# Designing a minibinder for a DUF5655 domain-containing protein from Dyadobacter

Target sequence: MKKSKSAPSIKPMQKGYDSQISKLAKEIKVYAEEDHLKGKSDEVTELYESFRNAIQNLDPDIEIKPQKMVIGFTHRGKIFADVLVLKSELKCWINLKWGVLDDPKHISRDVSNVGTWGNGDYEIRVSDTKNLEYTMSLVKQALTN

Starting binder: MLTDQQAEDKAVALLMKLFDEGDEDAINGLGELMMEIGPKKLRELVENMLDEEDTEIVMKAAKEYVKRAQQ

All structures and binding effects described here come from computation, not measurement.

## E8Q + D20W

If the starting binder is changed by E8Q + D20W, it is predicted to bind about as strongly. In the binder's first helix, Glu8 forms salt bridges with target Lys91 and Arg125, whereas neutral Gln8 only grazes Lys91. Trp20 trades Asp20's hydrogen bond to the backbone of target Met69 for broader packing against Gln67, Met69, Val70 and Trp117. A gain may offset a loss, and the starting design remains the running best.

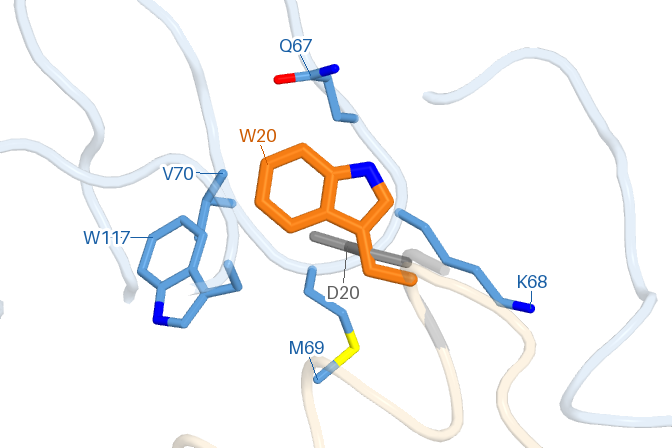
D20W beside target Gln67, Met69 and Trp117, with the old side chain gray, the new one orange and target residues blue. The close-ups each come from a single predicted structure, whose polar contacts are dashed; a bond that most other predictions lack is treated as absent in the text.

## M16F + V58Y

After M16F + V58Y, predicted affinity is lower. Binder Met16, in the first helix, lies against target Met69, Val70, Leu84 and Trp117; Phe16 exchanges Leu84 for Trp93. In the fourth helix, Val58 brushes target Ile21, but Tyr58 finds no lasting partner. The binder shifts, and its Asp20 leaves target Met69. This mutant alone cannot show which change is responsible, and it is set aside.

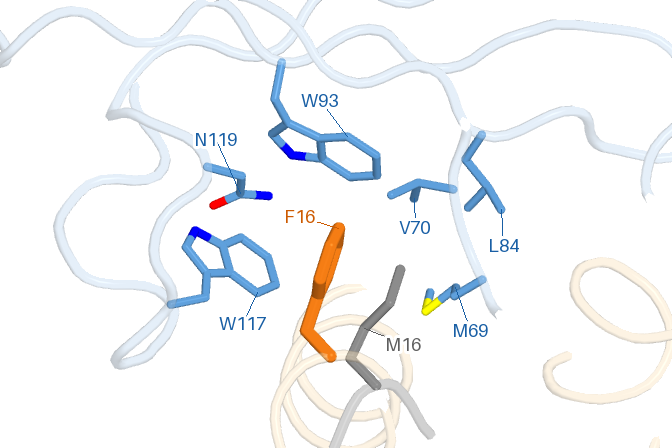
M16F among target Met69, Val70, Trp93 and Trp117.

## D9S + M16Y

On this prediction, D9S + M16Y would weaken binding. Binder Asp9, in the first helix, pairs with target Arg109 and rests on Val114, close to the like charge of Glu123. Ser9 hydrogen-bonds to Arg109 and Glu123 instead. Tyr16 hydrogen-bonds to target Asn119 but gives up Met69 and Leu84, and the binder moves. The new hydrogen bonds apparently do not repay the lost charge pairing and packing.

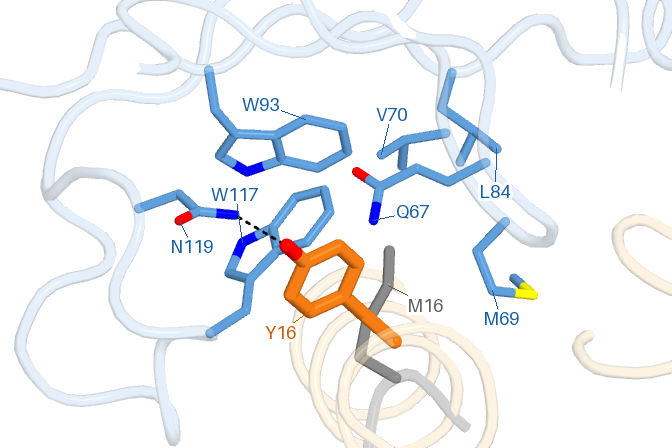
M16Y near target Val70, Trp117 and Asn119.

## F19L

F19L renders the modelled binder far less potent at binding the target. Phe19, in its first helix, spans target Leu24, Lys68 and Met69. The smaller Leu19 loses Lys68, and the binder settles differently, with a new backbone hydrogen bond to target Lys26. The broad ring probably helps seat the helix in a way that leucine cannot.

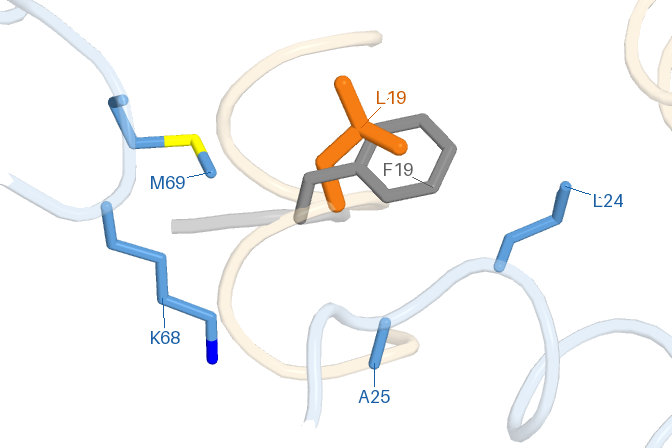
F19L beside target Leu24, Lys68 and Met69.

## E8R

With E8R on the binder, predicted binding falls far below the running best. The mutant has no reliable placement on the target, so its contacts cannot be read. Repulsion is a likely cause, since a positive side chain replaces the glutamate that paired with target Lys91 and Arg125.

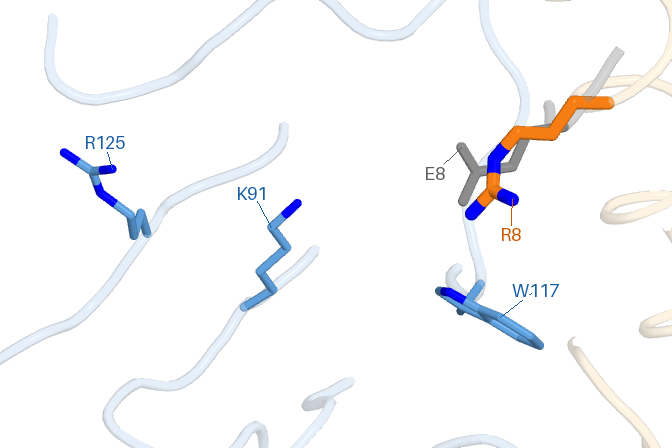
E8R near target Lys91 and Arg125.

## D9Q

If the binder carries D9Q, it is expected to bind far less strongly. Again the bound arrangement is uncertain. Glutamine is longer than aspartate and cannot form its salt bridge with target Arg109. That pairing seems to matter more than any repulsion from nearby Glu123 on the target.

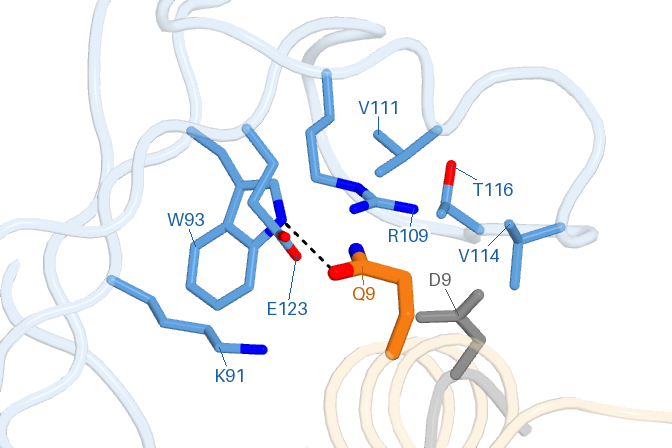
D9Q near target Arg109, Val114 and Glu123.

## K60W

After K60W, computed affinity is much lower. Lys60, in the binder's fourth helix, lies against target Tyr17, and Trp60 reaches Gln20 as well. However, the binder shifts, separating its Met16 from target Val70 and breaking Asp20's hydrogen bond to Met69. The bulky ring may win local contact at the expense of the wider fit.

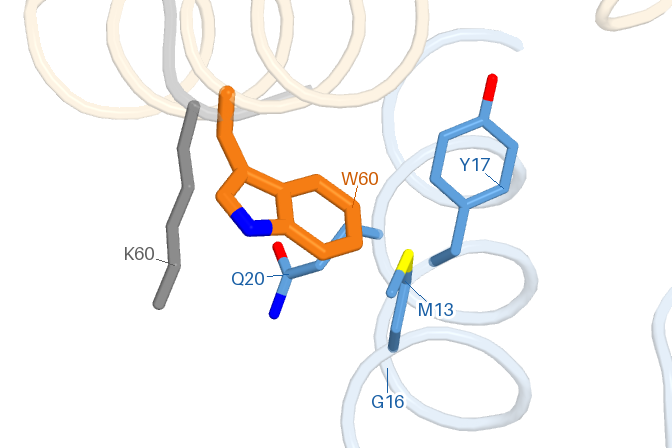
K60W beside target Tyr17 and Gln20.

## D20K + E47Y

On this prediction, D20K + E47Y would make binding far weaker. Binder Lys20 loses Asp20's hold on target Met69 and gains no stable replacement. In the third helix, Glu47 only skims target Lys87, while Tyr47 packs against it and hydrogen-bonds through its own backbone. The binder also moves. Both changes make it more positive near target lysines, which may be unfavorable, though their effects cannot be separated.

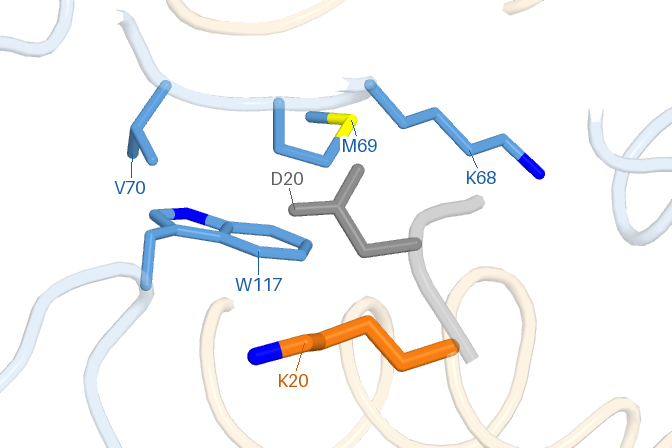
D20K near target Lys68, Met69 and Trp117.

## I57L

I57L leaves the binder's predicted potency about the same. Ile57, in its fourth helix, meets target Gln20, Ile21 and Leu24. Leu57 loses Ile21, while binder Leu15 and Leu18 pick up packing elsewhere. Either aliphatic shape appears to suit this largely nonpolar patch, and Ile57 stays.

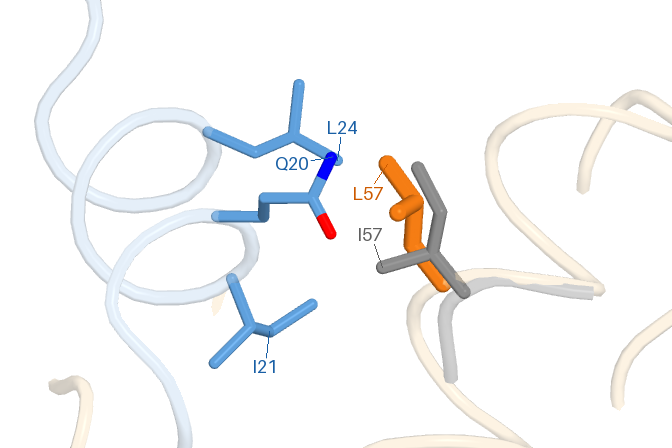
I57L against target Gln20, Ile21 and Leu24.

## N48D

With N48D on the binder, modelled binding is level with the running best. Like Asn48, this third-helix aspartate rests on target Leu86 and hydrogen-bonds to the backbone of Lys87, and it adds a bond between the backbones. Its charge finds no salt bridge, which may explain why the change brings no advantage.

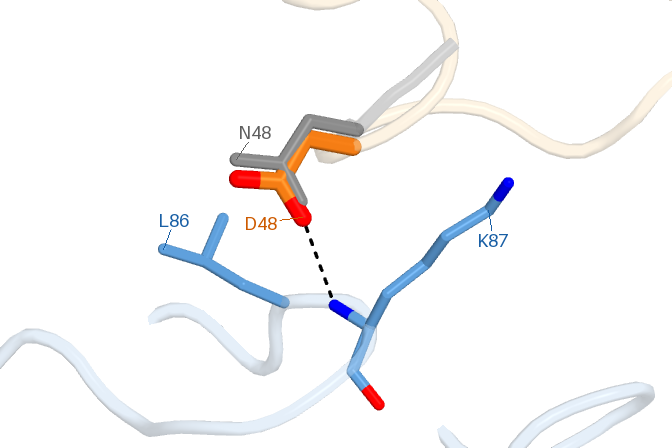
N48D beside target Leu86 and Lys87.

## E8L

If the binder is changed by E8L, it is predicted to bind far less strongly. Leu8 packs against target Lys91 but cannot replace the salt bridges to Lys91 and Arg125. A hydrocarbon probably suits this charged site poorly. The earlier Gln8 was tolerated, perhaps because it is polar or because Trp20 compensated.

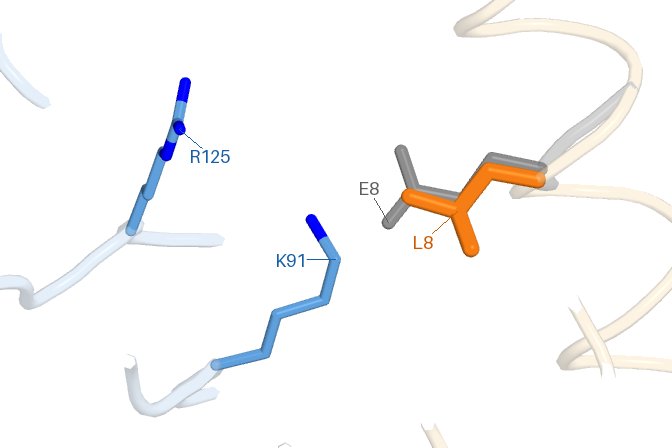
E8L near target Lys91 and Arg125.

## M16F

After M16F alone, predicted affinity is higher, and this mutant becomes the running best. Binder Phe16 keeps target Met69, Val70 and Trp117 while losing Leu84. The gain is not explained by extra partners, but a rigid aromatic ring may fit this hydrophobic site better than flexible methionine. The earlier loss with M16F + V58Y now points to Tyr58, alone or in combination.

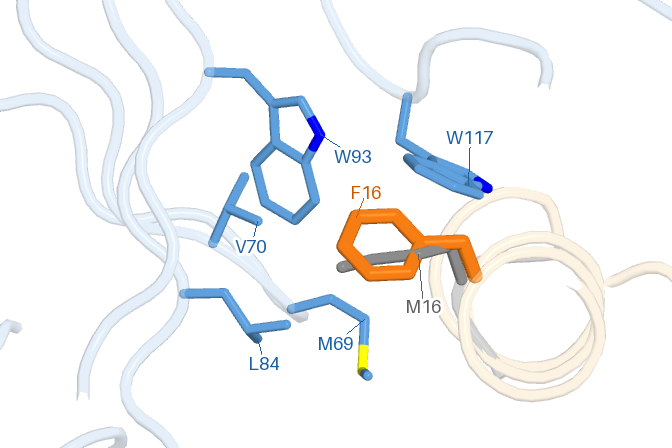
M16F among target Met69, Val70, Leu84 and Trp117.

## E8K + I57S

On this prediction, adding E8K + I57S would make binding far weaker, and no dependable complex emerges. Binder Lys8 brings positive charge where glutamate paired with target Lys91 and Arg125. Small, polar Ser57 removes the hydrocarbon that covered target Ile21 and Leu24. Either could be harmful, and the charge reversal echoes E8R.

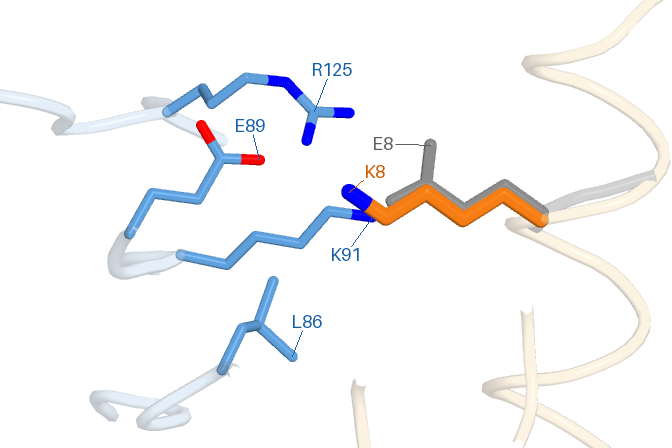
E8K, laid onto the earlier design's pose, near target Lys91 and Arg125.

## D20M

D20M renders the modelled binder more potent at binding the target and joins M16F in the running best. With Phe16 present, binder Asp20 only packs against target Met69, without its original hydrogen bond. Met20 extends along target Gln67, Lys68 and Met69, and binder Asp54 gains a salt bridge to Lys68. A long, uncharged side chain seems to suit this loop, consistent with the packing of Trp20 and the lost contact of Lys20.

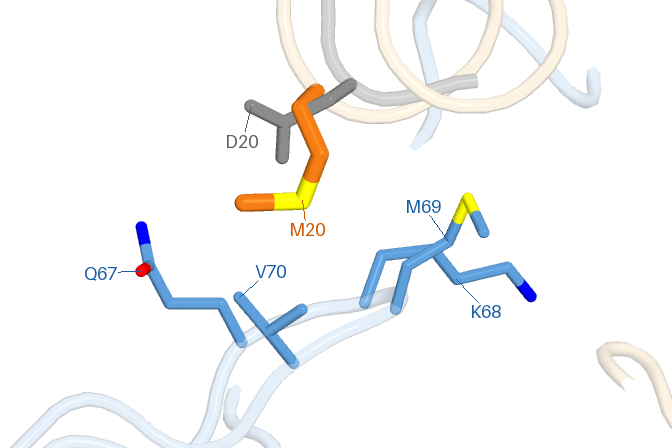
D20M along target Gln67, Lys68 and Met69.

## R68N

With R68N on the binder, predicted binding stays level with the running best. Arg68, near the end of the binder's fourth helix, touches target Met13. Asn68 instead hydrogen-bonds to target Gln14 and, through its backbone, to Lys11. Such peripheral bonds may be worth little more than the bonds to water they replace, and the change is not kept.

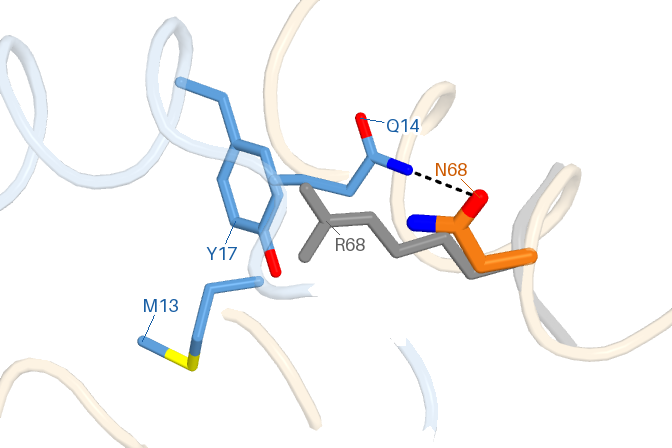
R68N near target Met13 and Gln14.

## D54L

If the binder carries D54L, it is expected to bind about as strongly. Asp54, in its fourth helix, touches target Leu24 and pairs with Lys68. Leu54 keeps only Leu24, while binder Leu18 and Phe19 reach target Ala25. The salt bridge is either dispensable or offset by nonpolar packing, and Asp54 stays.

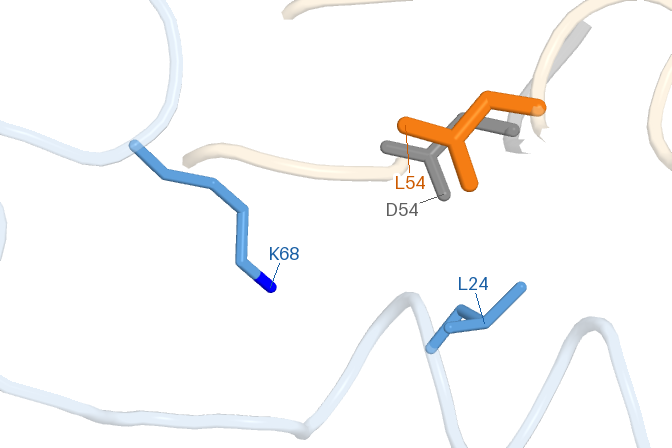
D54L beside target Leu24 and Lys68.

## V12T + E24P

After V12T + E24P, computed affinity is higher, making this the running best. In the binder's first helix, Val12 rests on target Trp93, whereas Thr12 only brushes Trp93 and Lys91. In the second helix, Glu24's hydrogen bond to target Ser22 and salt bridge to Lys26 give way to Pro24 packing against Ala25 and Lys26. Binder Leu18 also gains Ala25. Proline may stiffen the start of its helix, but neither change is tested alone, so the credit belongs to the pair.

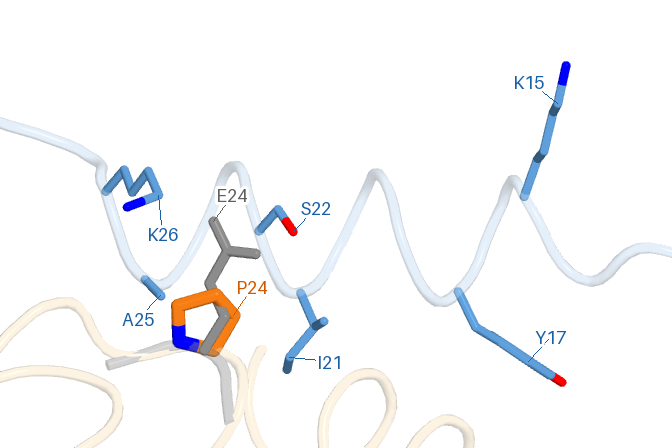
E24P near target Ser22, Ala25 and Lys26.

## R68F

R68F makes the binder neither more nor less potent in the prediction. In the running best, binder Arg68 has no persistent target partner, and Phe68 merely grazes target Met1. As with R68N, this position appears too peripheral to matter much, and Arg68 stays.

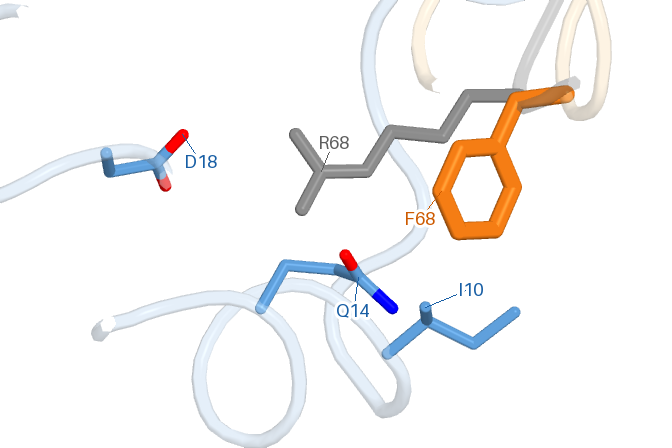
R68F near target Ile10, Gln14 and Asp18.

## What this target wants from a binder

The best design overall carries V12T + M16F + D20M + E24P. It is predicted to bind far more strongly than the start, with a confidently modelled interface.

Final binder: MLTDQQAEDKATALLFKLFMEGDPDAINGLGELMMEIGPKKLRELVENMLDEEDTEIVMKAAKEYVKRAQQ

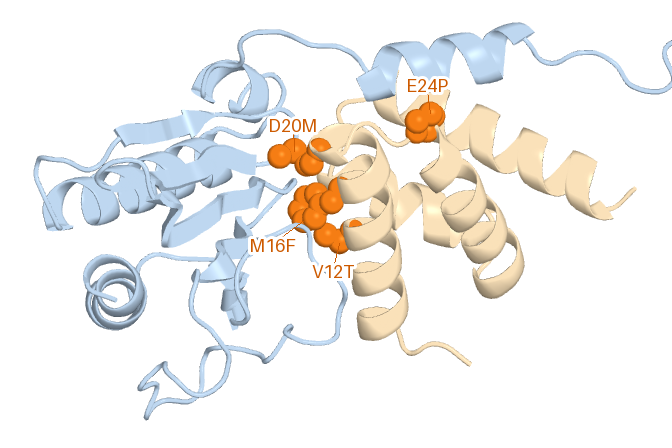
The whole final complex, with the target pale blue, the binder pale orange and the side chains that differ from the start as orange spheres.

The predictions favor a first helix that combines acidic anchors with hydrophobic packing. Binder Glu8 pairs with target Lys91 and Arg125, and Asp9 with Arg109. Phenylalanine at binder position 16 lies among target Met69, Val70, Trp93 and Trp117, another at 19 spans Leu24, Lys68 and Met69, and methionine at 20 covers Gln67 to Met69 and Trp117. Thr12 and Pro24 are favored as a pair.

In support, isoleucine or leucine at binder position 57 covers the target helix around Leu24, and asparagine or aspartate at 48 meets the backbone of target Lys87. Binder positions 54 and 68 tolerate quite different side chains without predicted gain.

The predictions argue against positive charge or leucine at binder position 8, glutamine at 9, leucine at 19 and tryptophan at 60. Ser9, Tyr16, Lys20, Tyr47, Ser57 and Tyr58 in the binder are suspect too, though each appears only alongside another change. Every mutant that shifts the binder's placement is predicted to bind less well, so new contacts are best added where they preserve the existing fit.